Biochemist: What is the target, and where does the binder sit?

Structural biologist: It is an EthD family reductase from a Dehalococcoidia bacterium. The site spans helices, a loop and strand residues, and is rich in charged side chains, mostly positive.

Biochemist: We start from these sequences.

Target: MVDVPNRGGHRRGATMVKLISLVYRKRGVSDADFYGYWRDTHGPLVARTIPFAKRYVQNHPLQWTGFTYDADGIVEMWFDTEDHVRAYLEWRNTAGARDLKEDEDRFQDFRKTRRFVVREHQFETTGRPWNAGAGLPHGAG

Starting minibinder, 65 residues: VPKKFTVDQPWAALDFLSRAIDKAEAKGDAALAAEFARLFDLVYDGTASPEDIQRVIEYQKKLSQ

Predicted complex (target, then binder):
């Protein structure tokens, strides 16, 4: 046991754990209905209902020429520990999650959902600013 | 290698069944895909019997070979 002076950085929590879910649009639901319902109706329900998560984020893909996306969206949830992720997943199998799961069934194909439990490793980007106008991929016309 | 699971880890059963549905559909095996989807829904809804869970476990063993 080592006595260390109280410094703000020492109270930084244990490494957080993130649950990443790849989500898929339900057959018969248009893109507009899927993303609108997800953002405006489902998101608020998730945020007020799920236990243990410290942060919840929806990632809606942008239309990019040349990109083919393997999922229709990505959900990120942050937890303090792996045990909290486990507890969240266990909670989903209780009656308390019924409203959430019924809402999921309205717009997404939950049978296709894929999940990763991950630990983030963050790096500060400190590169110098790129010289504007020089080296643009398509050049000056 | 697929990870084995127990009745206390329904998320593992759901993960396996989700992938198994995709594989059965890719093969054009609609009957098998429907079987996996039925088991998925039972586990997802929290209404799977111990026999249903054992059936998922047996499928996992069979398909991991």
């Amino acid at each position: 046991m080592v006595d260390v002076p109280n410094r703000g950085g020492h109270r930084r929590g244990a490494t957080m754990v993130k649950l990443i879910s790849l989500v898929y649009r339900k057959r018969g639901v248009s893109d507009a209905d899927f993303y609108g319902y997800w953002r405006d109706t489902h998101g608020p329900l998730v945020a007020r209902t799920i236990p243990f998560a410290k942060r919840y984020v929806q990632n809606h893909p942008l239309q990019w020429t040349g990109f083919t996306y393997d999922a229709d969206g990505i959900v990120e949830m942050w937890f303090d520990t792996e045990d909290h992720v486990r507890a969240y997943l266990e909670w989903r199998n209780t009656a308390g999650a019924r409203d959430l799961k019924e809402d999921e069934d309205r717009f997404q194909d939950f049978r296709k959902t894929r999940r990763f439990v991950v630990r983030e490793h963050q790096f500060e980007t400190t590169g110098r600013p790129w010289n504007a106008g020089a080296g643009l991929p398509h050049g000056a016309g | 290698v697929p990870k084995k699971f127990t009745v206390d880890q329904p998320w593992a059963a759901l993960d396996f069944l989700s992938r198994a549905i995709d594989k059965a559909e890719a093969k054009g095996d609609a009957a098998l895909a429907a079987e996996f989807a039925r088991l998925f829904d039972l586990v997802y809804d929290g209404t799977a019997s111990p026999e249903d869970i054992q059936r998922v476990i047996e499928y996992q063993k069979k398909l991991s070979q």

Structural biologist: Every structure and binding outcome here is a computational estimate, and none has been measured. Each variant is compared with the parent sequence, meaning the best design so far.

Biochemist: Should I expect R19E, in the binder's first helix, to leave binding intact or change it?

Structural biologist: Change it for the worse, in the prediction. R19 lies against the target's R114 despite their like charges, so glutamate might seem a natural fit. Yet the variant has no reliable docked arrangement, leaving no contacts to explain the loss. R19 stays.

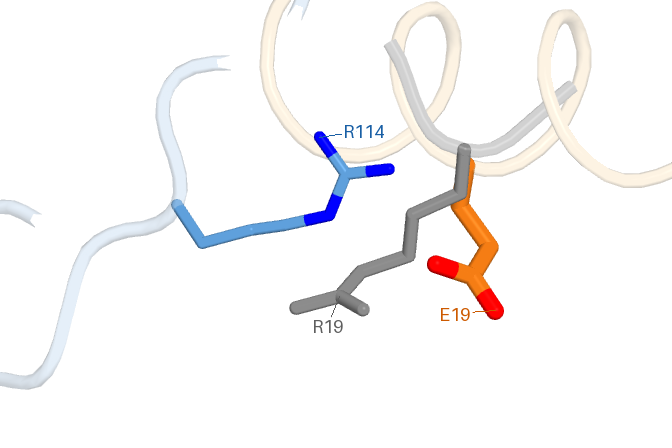
R19E beside the target's R114, with the old side chain gray, the new one orange and target residues blue. Dashes in these pictures mark polar contacts in a single prediction; some don't hold up in repeat predictions, and the text doesn't count them.

Biochemist: Compare G46N, in a binder loop, with the parent sequence. Which is predicted to bind more tightly?

Structural biologist: Neither; they look equivalent. Glycine only grazes the target's N93, while asparagine hydrogen bonds to its backbone. The bond brings no evident gain, so the change is not kept.

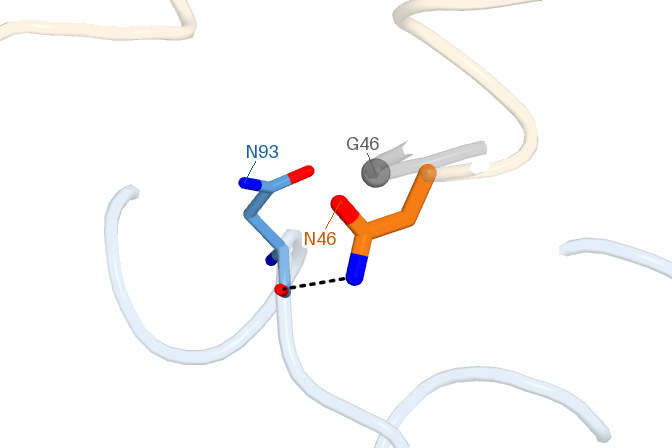
G46N with the target's N93.

Biochemist: Is F40D+Y44F, in the second helix, an improvement or a regression?

Structural biologist: A large predicted regression, with no dependable placement on the target. In the parent sequence, F40 rests against the target's F110 and R111, while Y44 contacts K101 and F110 and hydrogen bonds to E104. Burying aspartate could be costly, as could losing the tyrosine hydroxyl, but the effects cannot be separated. Both changes are dropped.

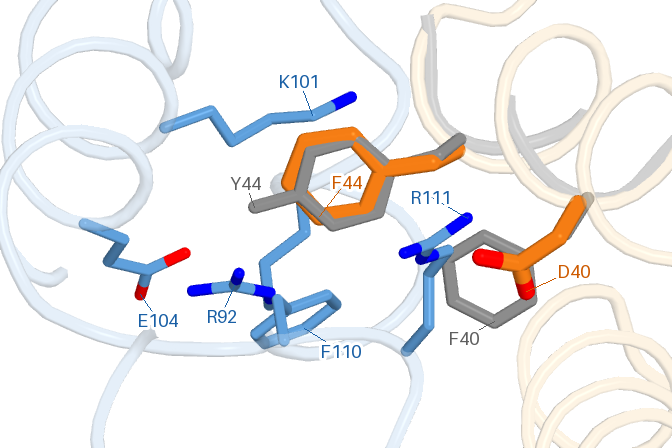
F40D+Y44F with the target's R92, K101, E104, F110 and R111.

Biochemist: Is S18E, in the first helix, predicted to be the better binder?

Structural biologist: No, predicted far worse. Serine hydrogen bonds to the target's R114 and the backbone of R111. With glutamate, no convincing complex emerges. Its charge suits the neighborhood, but it is probably too long for a spot so near the target's backbone. S18 remains.

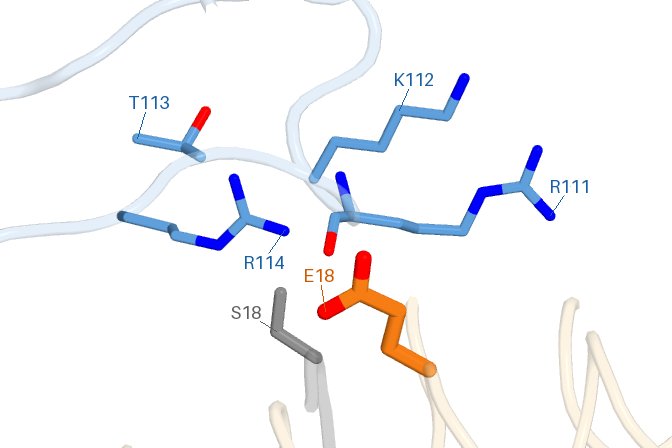
S18E with the target's R111, K112, T113 and R114.

Biochemist: Which direction does predicted affinity move with P10Q+F40Y?

Structural biologist: Sharply upward. In the first helix, P10 merely leans on the target's N93, whereas glutamine hydrogen bonds to it. Tyrosine at 40 keeps the ring against R111 and adds a hydrogen bond to the backbone of F110. The binder also shifts, bringing its V7 against the target's R86, L89 and E90. Neither change can take the credit alone, and both enter the parent sequence.

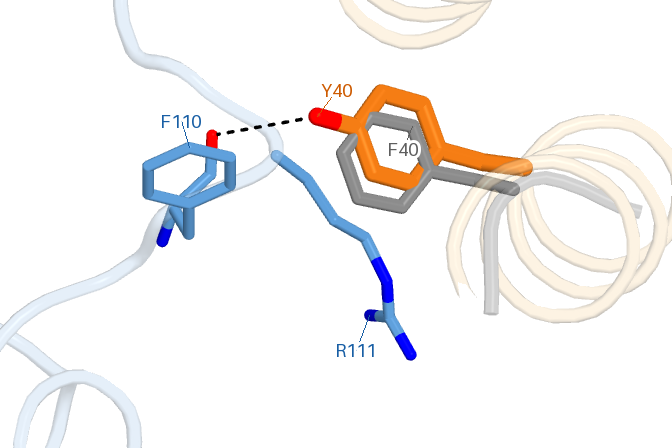
F40Y with the target's F110 and R111.

Biochemist: Evaluate the effect of S18F on affinity.

Structural biologist: Predicted affinity falls steeply. Phenylalanine touches the target's R114 but makes neither of serine's hydrogen bonds. Farther away, the binder's V7 loses the target's R86, and W11 loses F110, suggesting that the ring's bulk unsettles the helix's fit. We keep serine.

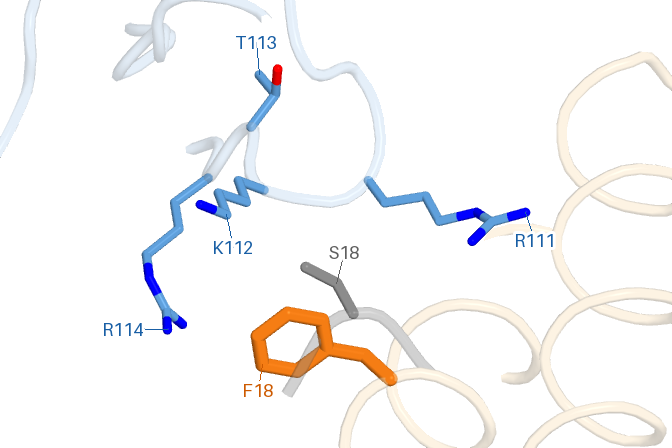
S18F with the target's R111, K112, T113 and R114.

Biochemist: Should I expect Q10R to preserve binding or alter it?

Structural biologist: Alter it, with a predicted weakening. Arginine retains the hydrogen bond to the target's N93, and the binder's W11 gains contact with R92. But the new positive charge sits near the target's K101, and repulsion may outweigh the added contact. Q10 stays.

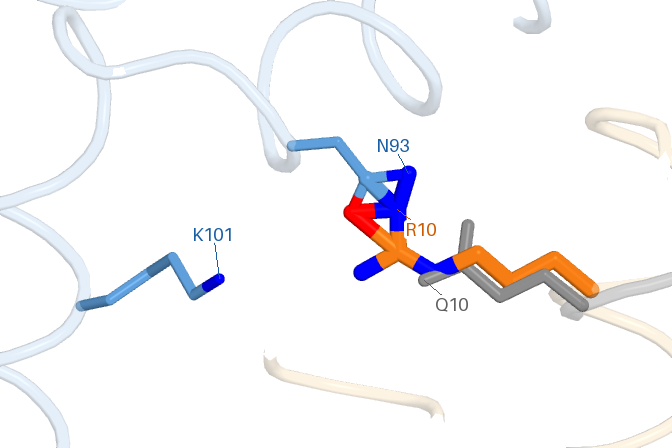
Q10R with the target's N93 and K101.

Biochemist: Which should bind more tightly, G46D or the parent sequence?

Structural biologist: G46D, by the prediction. Glycine has no consistent target contact here, while aspartate settles against N93, although the binder's W11 loses touch with F110. Asparagine also reached N93 without helping, on an earlier parent sequence, so negative charge near a positive surface may be what matters. No salt bridge appears to support that idea. D46 is carried forward.

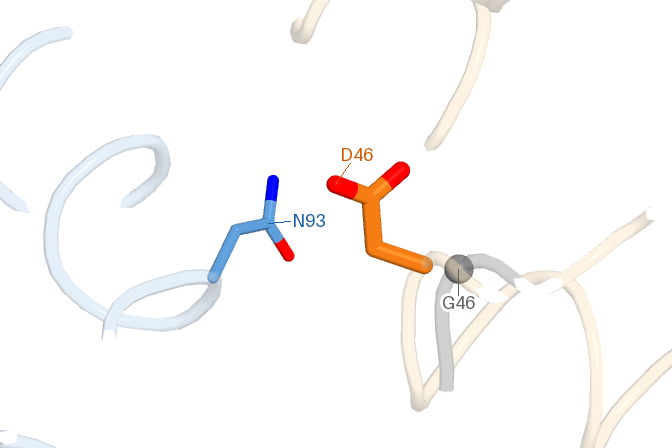
G46D with the target's N93.

Biochemist: Is S18Y a step forward or back?

Structural biologist: A step back, as modelled. Tyrosine lies along the target's R111, K112 and R114 but forfeits serine's hydrogen bonds. The binder's D15 gains a salt bridge to R114, while D22 loses its own, and Y40 loses its bond to the F110 backbone. Again, a large side chain seems to disturb its neighbors, so it is not adopted.

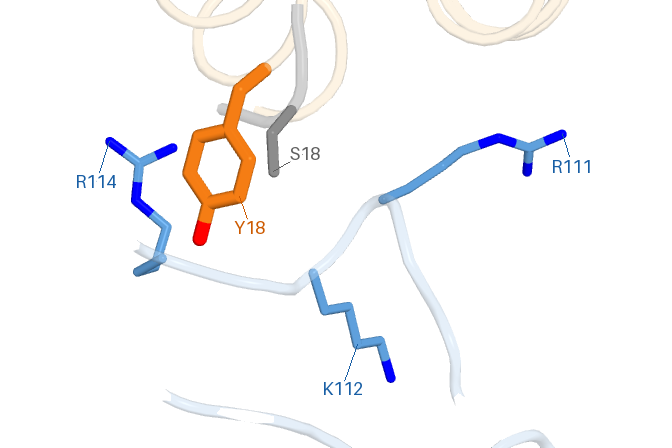
S18Y with the target's R111, K112 and R114.

Biochemist: Is Y44R predicted to be the better binder?

Structural biologist: Yes, predicted better. Tyrosine hydrogen bonds to the target's R92 and E104. Arginine instead forms salt bridges with E104 and D105, keeps the main-chain bond to K101 and the contact with F110, and adds a bond to K101's backbone. The binder's W11 also regains F110. Pairing with both acids probably outweighs having the target's positive R92 nearby. R44 joins the parent sequence.

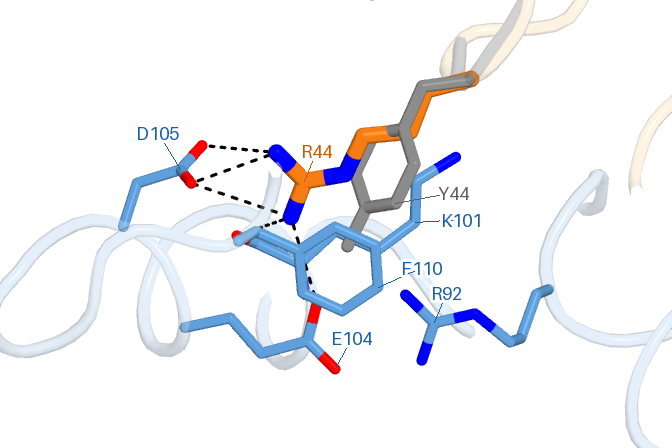
Y44R with the target's R92, K101, E104, D105 and F110.

Biochemist: Which way does predicted affinity go with R44F?

Structural biologist: Downward. Phenylalanine sits against the target's K101 and F110 and keeps the main-chain bond, but both salt bridges vanish, as does the contact between the binder's W11 and F110. Nonpolar contact apparently cannot replace the charge pairing, so R44 stays.

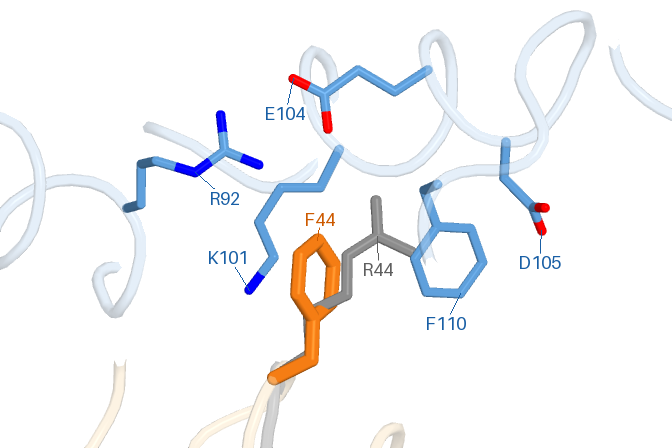
R44F with the target's R92, K101, E104, D105 and F110.

Biochemist: Assess what Q10R+R44K does to affinity.

Structural biologist: Computed affinity drops greatly. R10 still hydrogen bonds to the target's N93. Lysine keeps the salt bridge to D105 but loses E104 and the extra bond to K101's backbone, perhaps because its single amino group spans fewer partners than arginine's broad tip. Q10R was already unfavorable on an earlier parent sequence, so lysine's share is uncertain. Neither is kept.

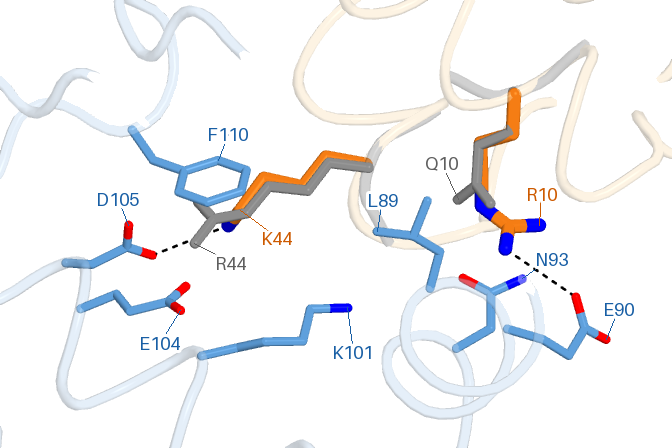
Q10R+R44K with the target's L89, E90, N93, K101, E104, D105 and F110.

Biochemist: Should I expect D15N+D41L to leave binding intact?

Structural biologist: No, it is predicted to be much weaker. In the first helix, D15 only brushes the target's R114, and asparagine gains a hydrogen bond to the backbone of R115. In the second, D41 forms a salt bridge with R111, whereas leucine finds no lasting partner. The binder's R44 also loses its bonds to K101. Removing two acids facing a positive surface may be the cost, though neither change is isolated. Both are discarded.

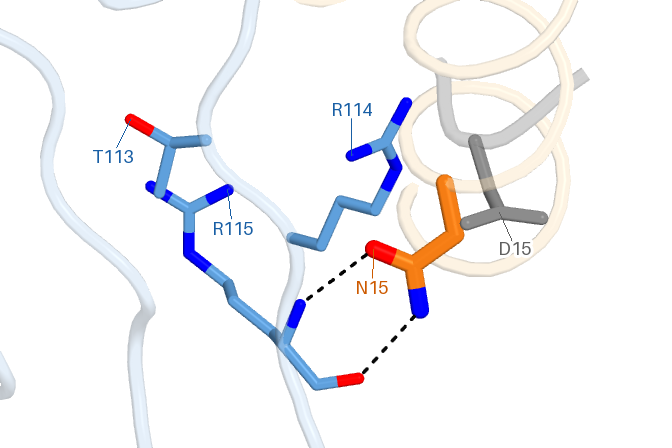
D15N with the target's T113, R114 and R115.

Biochemist: Between D22T, in the first helix, and the parent sequence, which binds more tightly?

Structural biologist: Neither; the predictions are about level. Aspartate's salt bridge with the target's R114 gives way to a glancing contact from threonine, so that bridge seems to contribute little. With nothing gained, D22 stays.

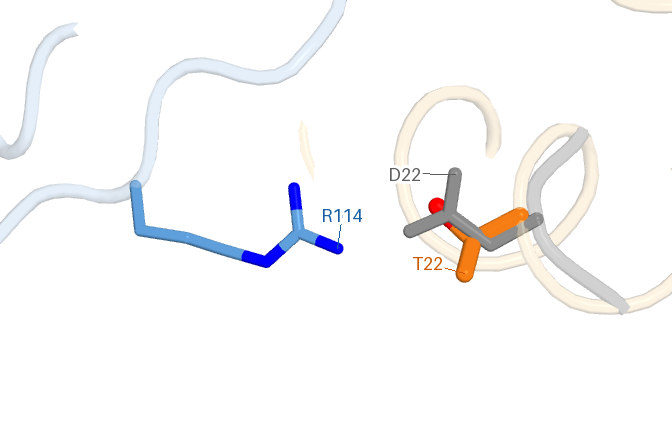
D22T with the target's R114.

Biochemist: Is S18K+R44K an improvement or a regression?

Structural biologist: A large regression, as computed. K18 keeps the hydrogen bond to the target's R111 backbone but loses the one to R114, and the binder's R19 and D22 lose R114 too. K44 again reaches D105 without E104. A long, positive side chain probably fits poorly at 18, but either change could be responsible. The parent sequence stands.

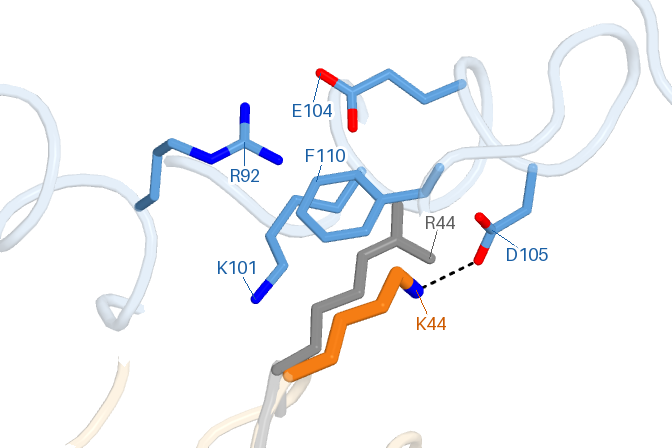
R44K with the target's R92, K101, E104, D105 and F110.

Biochemist: Is V7A+I21H, both in the first helix, predicted to bind better?

Structural biologist: No, predicted far worse. Valine nestles against the target's R86, L89 and E90, while the smaller alanine reaches only E90. At 21, isoleucine and histidine alike just skim R111. The contacts point toward lost packing at 7, though histidine could also disturb the binder's own fold. Neither is retained.

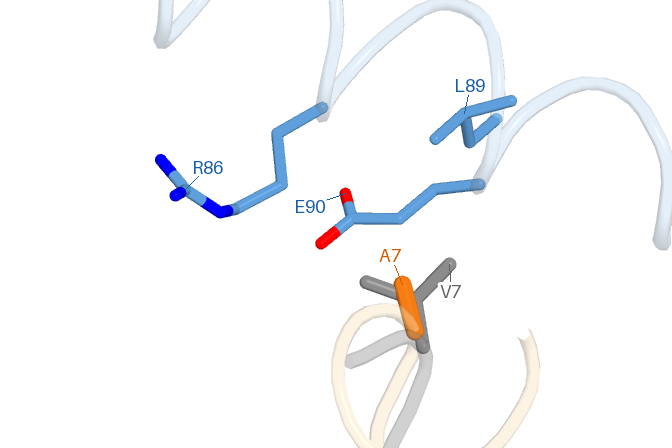
V7A with the target's R86, L89 and E90.

Biochemist: Which design comes out best overall?

Structural biologist: The one carrying P10Q+F40Y+Y44R+G46D. It is predicted to bind far better than the starting design, with a confidently modelled interface.

Final sequence: VPKKFTVDQQWAALDFLSRAIDKAEAKGDAALAAEFARLYDLVRDDTASPEDIQRVIEYQKKLSQ

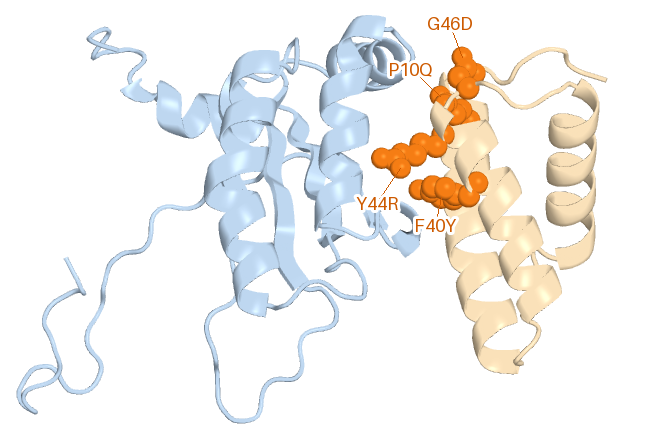
The final complex, with the target pale blue, the binder pale orange and side chains that differ from the start as orange spheres.

Biochemist: So what does this target want from a binder?

Structural biologist: The predictions favor nonpolar contact from the binder's V7 and W11 around the target's L89, a neutral glutamine at 10 bonding to N93, and a small serine at 18 bonding to R114 and the R111 backbone. On the second helix, they favor tyrosine at 40 against F110 and R111, and arginine at 44 spanning E104 and D105, with aspartate in the loop at 46. D41 pairs with R111 and seems worth preserving, although the evidence for it, as for V7, Q10's gain over proline and Y40, comes from paired changes. Position 22 tolerates threonine.

They disfavor bulky or long side chains at 18, arginine at 10, phenylalanine in place of R44, and glutamate at 19. Although the site is largely positive, an acid is no automatic gain: each charge apparently has to suit its immediate neighbors and the space available.